# Designing a nanobody against 6-carboxy-5,6,7,8-tetrahydropterin synthase

The target is 6-carboxy-5,6,7,8-tetrahydropterin synthase, a bacterial enzyme, and the binder is a nanobody (VHH) of 121 residues.

Target sequence: MYRIAKEFAFSASHNLTDLPEGHPCKRVHGHNYVVTLELASEELDDTGFIVDVKELNALRDWIDDTLDHRHLNEVFDHPNVTTEWLCKVIFDWCKARWCQTSAVKIQETPKIWAEYRP

Starting nanobody sequence: QVQLVESGGGLVQPGGSLRLSCAASGFTFSEYNMYWVRQPPGKGLEWVSGILAIDGFAIYADSVEGRFTIIRDNDKKMVYLQMTSLKTEDTAVYYCAKGSPGKYGRGRHYEGQGTQVTVSS

The predicted pose of the binder on its target:
Amino acid sequence: MYRIAKEFAFSASHNLTDLPEGHPCKRVHGHNYVVTLELASEELDDTGFIVDVKELNALRDWIDDTLDHRHLNEVFDHPNVTTEWLCKVIFDWCKARWCQTSAVKIQETPKIWAEYRP
Amino acid sequence: QVQLVESGGGLVQPGGSLRLSCAASGFTFSEYNMYWVRQPPGKGLEWVSGILAIDGFAIYADSVEGRFTIIRDNDKKMVYLQMTSLKTEDTAVYYCAKGSPGKYGRGRHYEGQGTQVTVSS
Repeated sequence: MYRIAKEFAFSASHNLTDLPEGHPCKRVHGHNYVVTLELASEELDDTGFIVDVKELNALRDWIDDTLDHRHLNEVFDHPNVTTEWLCKVIFDWCKARWCQTSAVKIQETPKIWAEYRP
Repeated sequence: QVQLVESGGGLVQPGGSLRLSCAASGFTFSEYNMYWVRQPPGKGLEWVSGILAIDGFAIYADSVEGRFTIIRDNDKKMVYLQMTSLKTEDTAVYYCAKGSPGKYGRGRHYEGQGTQVTVSS
């Protein structure tokens, strides 16, 4: 099994509106997110790649257009835009484009991360 | 004036199918993300699905993924929710919602009365 990973970054705000009154995360706050896309394959193509890394720029462009410098609750009209939830959203976007997509990890701080791996 | 009119609800048996429609007017439809939310009996609103304007990317709640399909038609200014393999838990009033920039703490804008879906034997 061959694996490759690429990191992407964006900054965004959110709040978790379903939390109890007084919970800090119910207030609007922001993170500098780092997204790690993992691709995996049993085989390499004729040039020795799982996927040409330049193709992954499509994810960077989508993140820049859709997520970066935005309020995520507005982007998705969703009350629970948790890091875990966002992992699945980005995974599904990537899987539709690259069948080799095996995981998406998102760090909301250097010490806190979530991952979606089916 | 923004208007969203939901239709297509009804009574179906478990395992059945329905297609909900949302007719939109009063805004440039193709520029806005569109959503479906629902309110089960005696419960609060639940997010069901969204479809982004930028690329038509569809997102689903885990409870409906694989069973529901959100579709937009920019020419007809319509959003649809194709529902299959319906379960009794899907019983709810379904509302269509328009995305817009807004302040935190403002609720979603629901422009119609919704459409009732009842799944029962």

The site on the target spans helices and loops. The helices supply aromatic and aliphatic side chains (W62, V75, F76, W85, V89, W93) along with polar and charged ones (D65, T66, E74, K88, D92, R97). The loops contribute D68, H69, R70, D77, H78 and P79. Residues are numbered sequentially along each chain, without an antibody numbering scheme.

All structures and effects described here come from computational prediction, and none has been confirmed by experiment. Each mutant is made from, and compared with, the parent sequence, meaning the best design up to that point.

1. What happens when the binder's third variable loop, CDR3, takes P101->R and G102->S together? Predicted binding stays about the same. Neither original residue has a lasting contact with the target, and the new arginine and serine only graze target E74. Arginine could in principle pair with that glutamate, but no salt bridge appears. The parent sequence stays as it is.

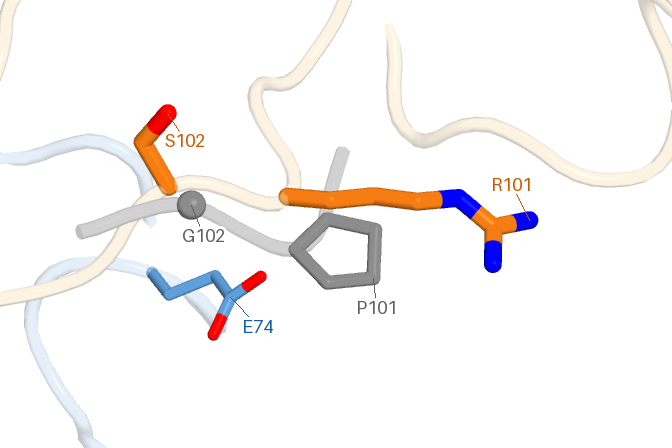
P101->R and G102->S near target E74, with old side chains in gray, new ones in orange and the target's residues in blue. Each close-up shows one of several predicted models, with close polar atoms joined by dashes; the description keeps to bonds found in a majority of the models.

2. What does L52->N do in the binder's CDR2? It is expected to hurt severely. The leucine lies lightly against target W62, T66 and V75, whereas the asparagine mutant cannot be placed reliably on the target. A polar amide may be a poor fit for these largely nonpolar surroundings, or the leucine may help shape its own loop. L52 stays.

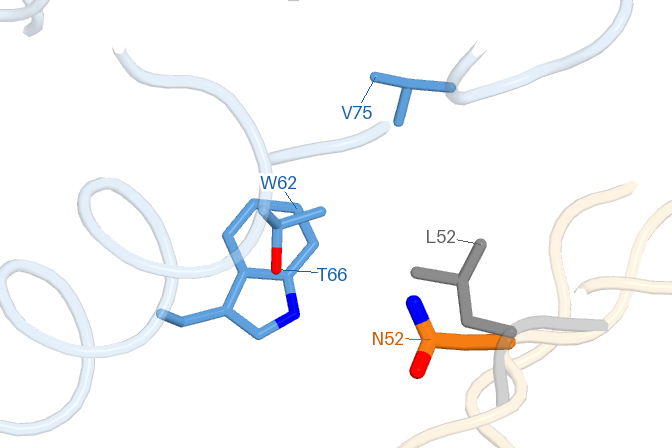
L52->N, with the mutant laid onto the parent's pose beside target W62, T66 and V75.

3. How does the binder fare with Y35->T, just after CDR1? This substitution is expected to help. The tyrosine hydrogen-bonds to the backbone of target V75 and rests against F76 and D77. Threonine gives up the V75 and F76 contacts, but stays against D77 and forms a hydrogen bond with it. A short side chain bearing a hydroxyl seems to suit this aspartate better than a bulky ring does. T35 enters the parent sequence.

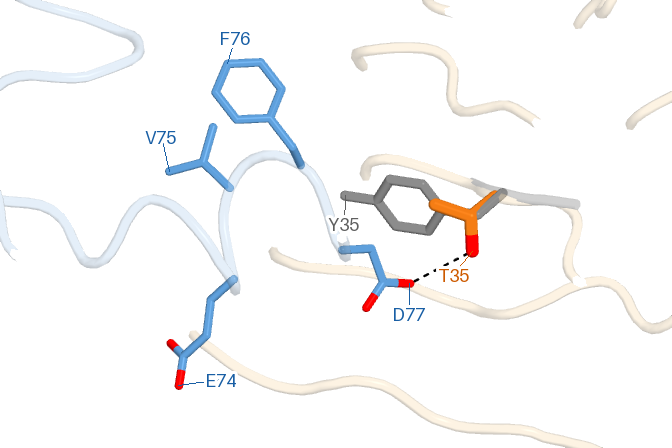
Y35->T beside target E74, V75, F76 and D77.

4. What follows from exchanging one ring for another in CDR2, with F57->H? The exchange is expected to hurt. Both rings lie against target D92 and W93. Elsewhere, binder S100 meets target E74 and binder H109 hydrogen-bonds to target D77, while binder R108 loses its packing and salt bridge with D77. The contacts give no clear cause, though the smaller, more polar histidine may be a poorer partner for the tryptophan. F57 is retained.

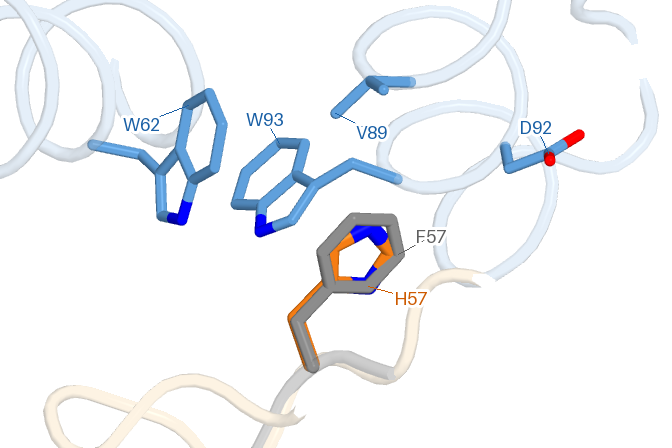
F57->H among target W62, V89, D92 and W93.

5. What is the effect of placing adjacent arginines in CDR3, through K103->R and Y104->R? Together they are expected to help. Beforehand, the backbone of binder K103 hydrogen-bonds to target R70, and Y104 brushes the same residue. Neither arginine holds a consistent contact in this mutant, and binder R108 loses its packing and salt bridge with target D77, so the contacts do not explain the gain. Extra positive charge may suit a site rich in acidic residues, but neither substitution can be credited alone. Both are carried forward.

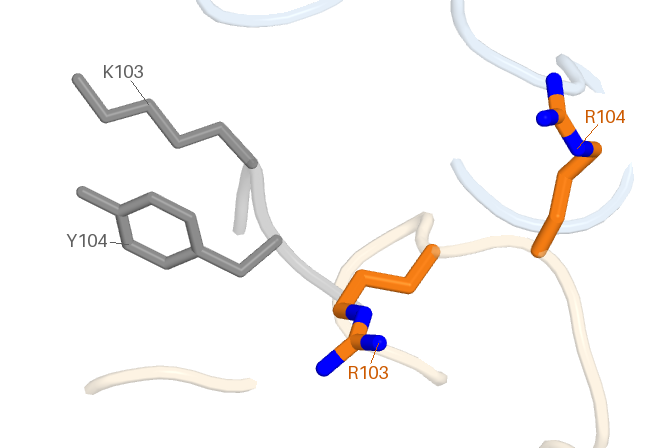
K103->R and Y104->R, with the old binder laid onto the new pose and no target residue near enough to be drawn.

6. Further along CDR3, what does H109->R bring? Arginine here is expected to help. The histidine scarcely reaches target D77, while the arginine lies against it and forms a salt bridge, plausibly because it is longer and reliably charged. Other parts of the loop engage as well: binder S100 gains a hydrogen bond to target R70, and binder R103 gains a salt bridge with target D65. This mutant becomes the parent sequence.

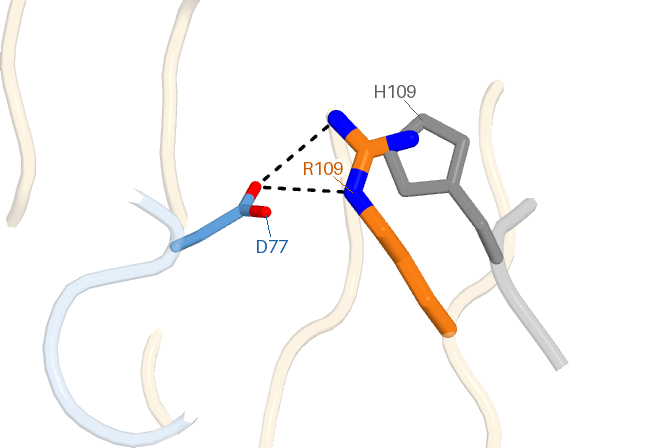
H109->R next to target D77.

7. What if a CDR2 side chain is removed with D55->G? The removal is expected to hurt a great deal. The aspartate hydrogen-bonds to target W62 and W93, whose indole NH groups are natural donors for a carboxylate. Glycine makes no lasting contact, and the hydrogen bond from binder S100 to target R70 also disappears. Losing the bonds to the tryptophans is the likeliest cause, and a more flexible loop may add to it. The parent sequence keeps D55.

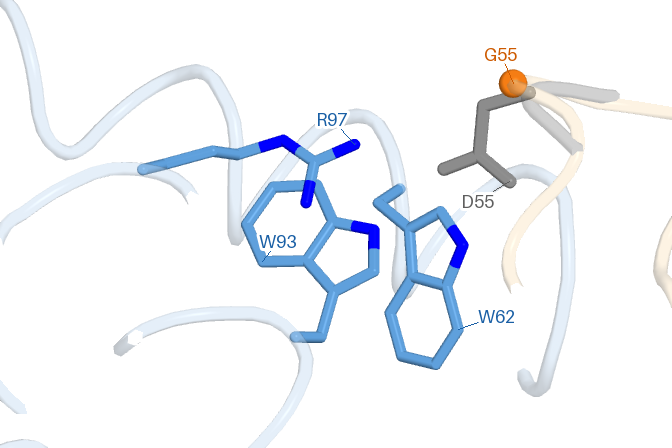
D55->G with target W62, W93 and R97.

8. How does R104->H compare with the parent sequence? It is expected to make little difference. Binder R104, which by now rests against target R70, gives way to a histidine that only skims it. The hydrogen bonds to R70 from binder S100 and the backbone of P101 are lost too. This suggests that neither those bonds nor an arginine at 104 is essential in this background. The substitution is not adopted.

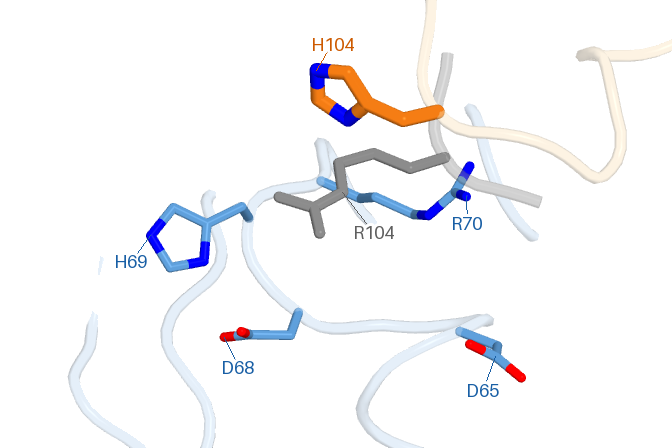
R104->H near target D65, D68, H69 and R70.

9. What comes of putting histidines into CDR2 with I54->H and F57->H? The pair is expected to hurt. At binder position 54, contact with target D65 is exchanged for packing against W62 and a hydrogen bond to T66. At 57, histidine keeps target D92 and W93 but loses the phenylalanine's contact with V89. Since F57->H alone is unfavorable in mutant 4, it may account for the decline, and the effect of I54->H by itself remains unknown. Neither is kept.

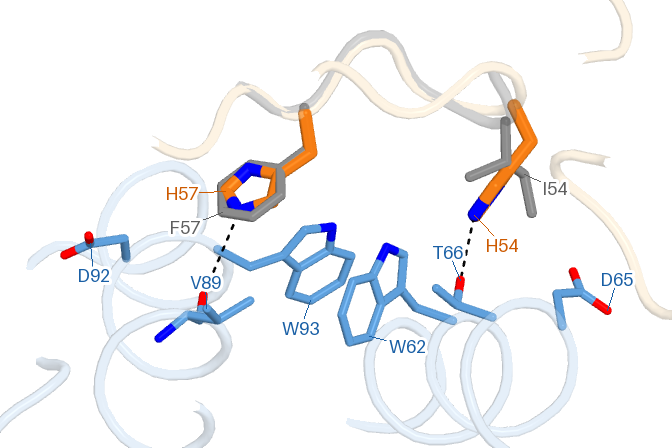
I54->H and F57->H with target W62, D65, T66, V89, D92 and W93.

10. What happens when N33->A is combined with T35->Y, which restores the starting tyrosine? This combination is expected to hurt. Binder N33 hydrogen-bonds to the backbone of target V75, and alanine offers nothing in its place. The tyrosine regains its own bond to that backbone and lies against F76 and D77, but the threonine's hydrogen bond to D77 goes. In CDR3, binder P101 settles against target E74, while S100 and P101 lose their bonds to target R70 and S100 loses its bond to the E74 backbone. The result agrees with the preference for threonine in mutant 3, although the share due to alanine cannot be separated. N33 and T35 remain.

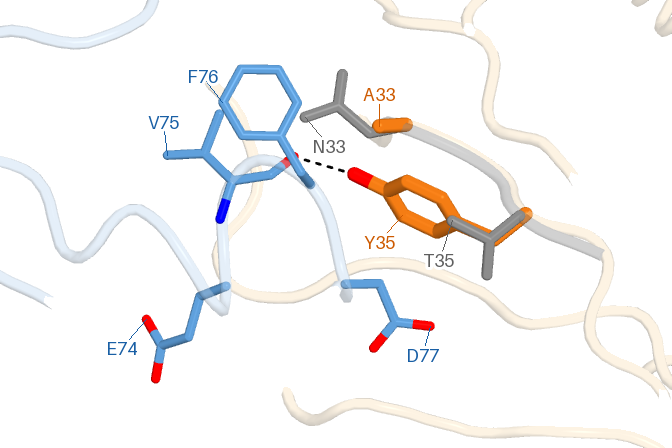
N33->A and T35->Y beside target E74, V75, F76 and D77.

11. How does the binder respond to D55->M together with F57->Y? These substitutions are expected to hurt badly. In the parent sequence, D55 hydrogen-bonds to target W62 and W93, and F57 sits against target V89, D92 and W93. The mutant has no dependable modelled position, so its contacts cannot be read. Methionine lacks the carboxylate, whose removal is also costly in mutant 7, and tyrosine adds a hydroxyl that may be hard to accommodate. Either or both could be responsible, and both are set aside.

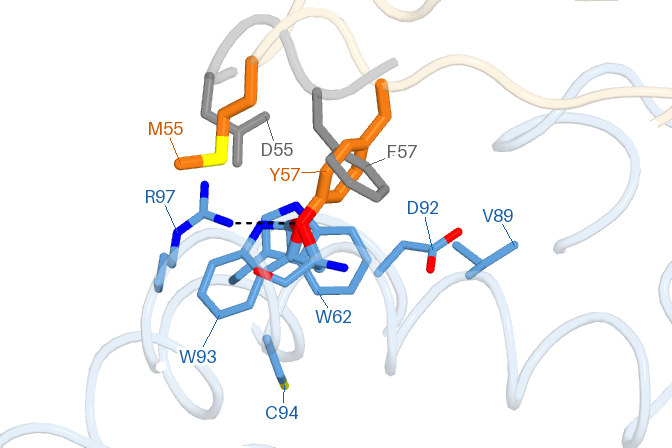
D55->M and F57->Y among target W62, V89, D92, W93, C94 and R97.

12. What about F57->Q on its own? Glutamine is expected to hurt greatly. The phenylalanine covers target V89, D92 and W93, and without it the prediction finds no convincing way to seat the binder. Set beside the milder loss with histidine, this suggests that a flat ring matters at binder position 57 and that a nonpolar one suits it best. The parent sequence is unchanged.

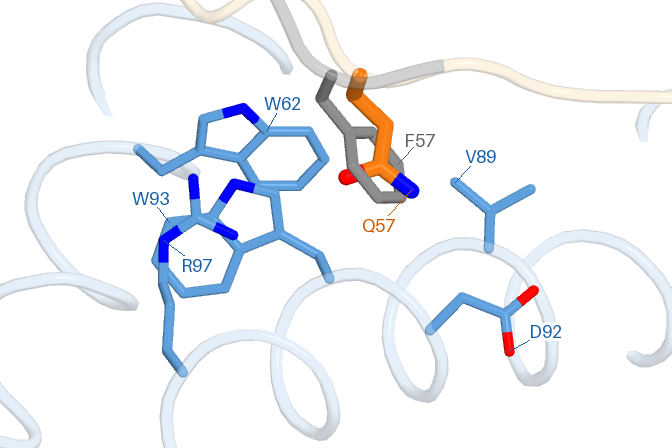
F57->Q with target W62, V89, D92, W93 and R97.

13. What does G102->S do when made alone in the current CDR3? Its expected effect is about neutral. The glycine's backbone hydrogen-bonds to target R70, whereas serine makes only glancing contact with target D65 and R70. As in mutant 8, a bond to R70 goes with no clear cost, so this stretch of the loop appears tolerant. G102 is left in place.

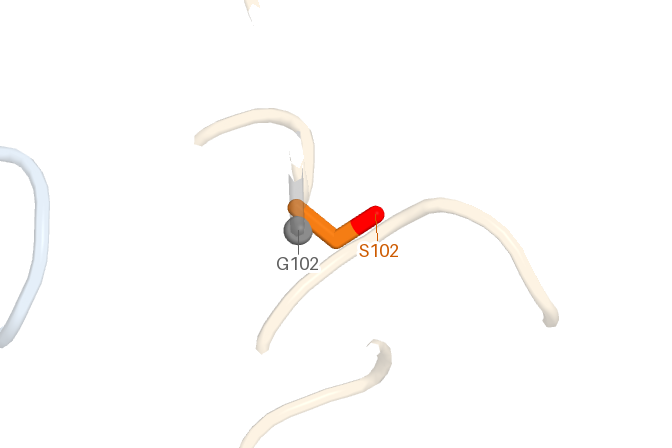
G102->S, with no target residue close enough to be drawn.

14. What results from trading one positive side chain for another with R109->K? Lysine is expected to hurt. Like the arginine, it lies against target D77 and forms a salt bridge, so the contacts alone do not account for the difference. One possibility is that arginine's broad, flat guanidinium group meets the carboxylate with better geometry than lysine's amine can. The binder keeps R109.

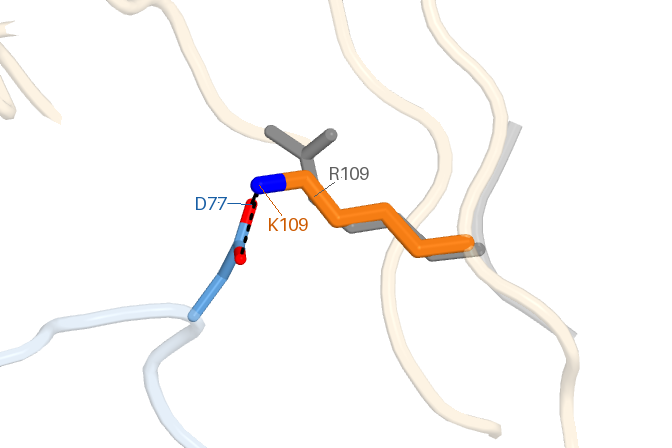
R109->K next to target D77.

15. How do N33->F and R109->K behave together? They are expected to hurt sharply. Binder position 33 loses its hydrogen bond to the backbone of target V75, the new ring leans on F76 and D77, and the nanobody shifts on the site. K109 has no stable hold on the target. Binder L52 gains contact with target T66, but S100 loses its bonds to target R70 and E74, and R103 loses its salt bridge with target D65. The loss exceeds that from R109->K alone, which suggests that the bulky phenylalanine adds to the damage by displacing the binder. Neither substitution goes forward.

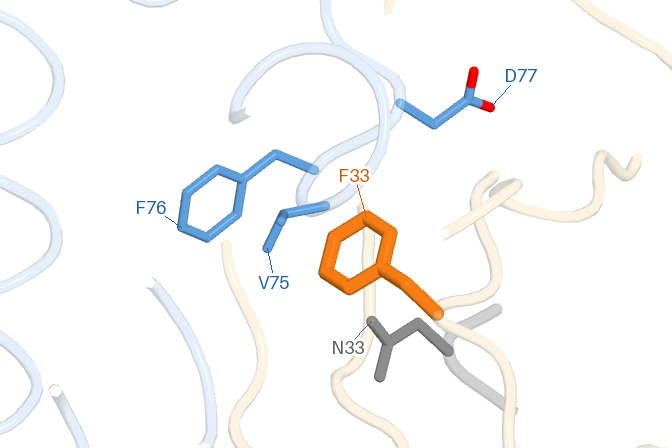
N33->F beside target V75, F76 and D77.

16. What changes with L52->I, which moves the branch point of a CDR2 side chain? Predicted binding is essentially unaffected. Leucine rests against target W62, and isoleucine rests against target F76 instead. Taken with the asparagine in mutant 2, this suggests that hydrophobic character matters more here than exact shape. L52 is kept.

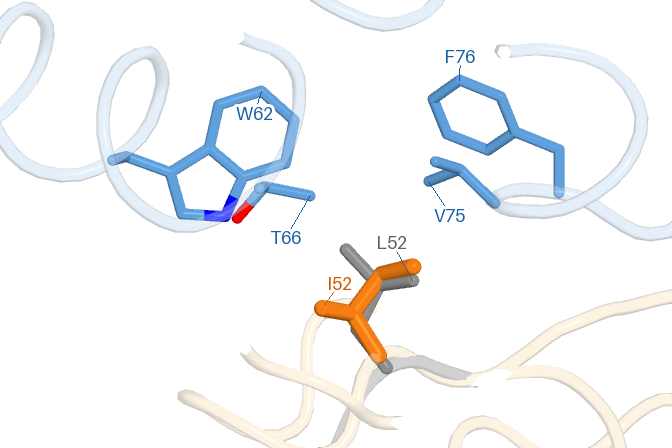
L52->I among target W62, T66, V75 and F76.

The best design overall is mutant 6, which carries Y35->T, K103->R, Y104->R and H109->R. It is predicted to bind far better than the starting nanobody, and its interface is modelled with confidence.

Final nanobody sequence: QVQLVESGGGLVQPGGSLRLSCAASGFTFSEYNMTWVRQPPGKGLEWVSGILAIDGFAIYADSVEGRFTIIRDNDKKMVYLQMTSLKTEDTAVYYCAKGSPGRRGRGRRYEGQGTQVTVSS

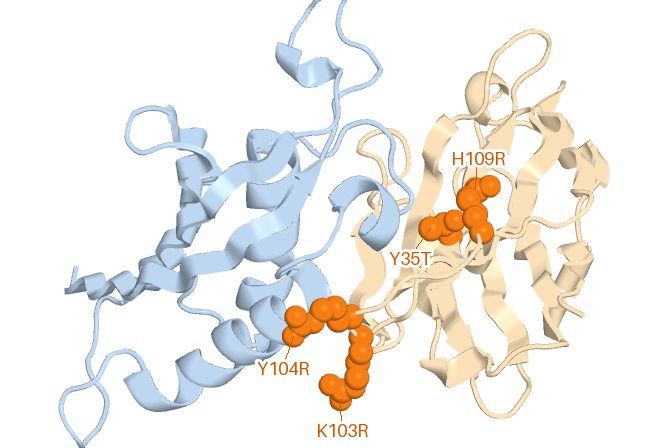
The whole final complex, with the target in pale blue, the binder in pale orange and the side chains that differ from the start as orange spheres.

What does this target want from a binder? At the patch around target W62 and W93, the predictions favor an aspartate at binder position 55 to accept hydrogen bonds from the tryptophans, a phenylalanine at 57 to cover target V89, D92 and W93, and a leucine or isoleucine at 52. Around target D77, they favor a small hydrogen-bonding threonine at binder position 35 and an arginine at 109, with asparagine at 33 reaching the backbone of target V75. Binder W47 and I59 also contact target F76 and W85, and binder E65 pairs with target K88, but no mutant tests these positions.

In CDR3, the predictions favor arginines at 103 and 104 over the starting pair, although histidine at 104 and serine at 102 do about as well as the residues they replace. They argue against asparagine at 52, loss of the carboxylate at 55, histidine or glutamine at 57, tyrosine at 35, lysine or histidine at 109 and, probably, a bulky ring at 33.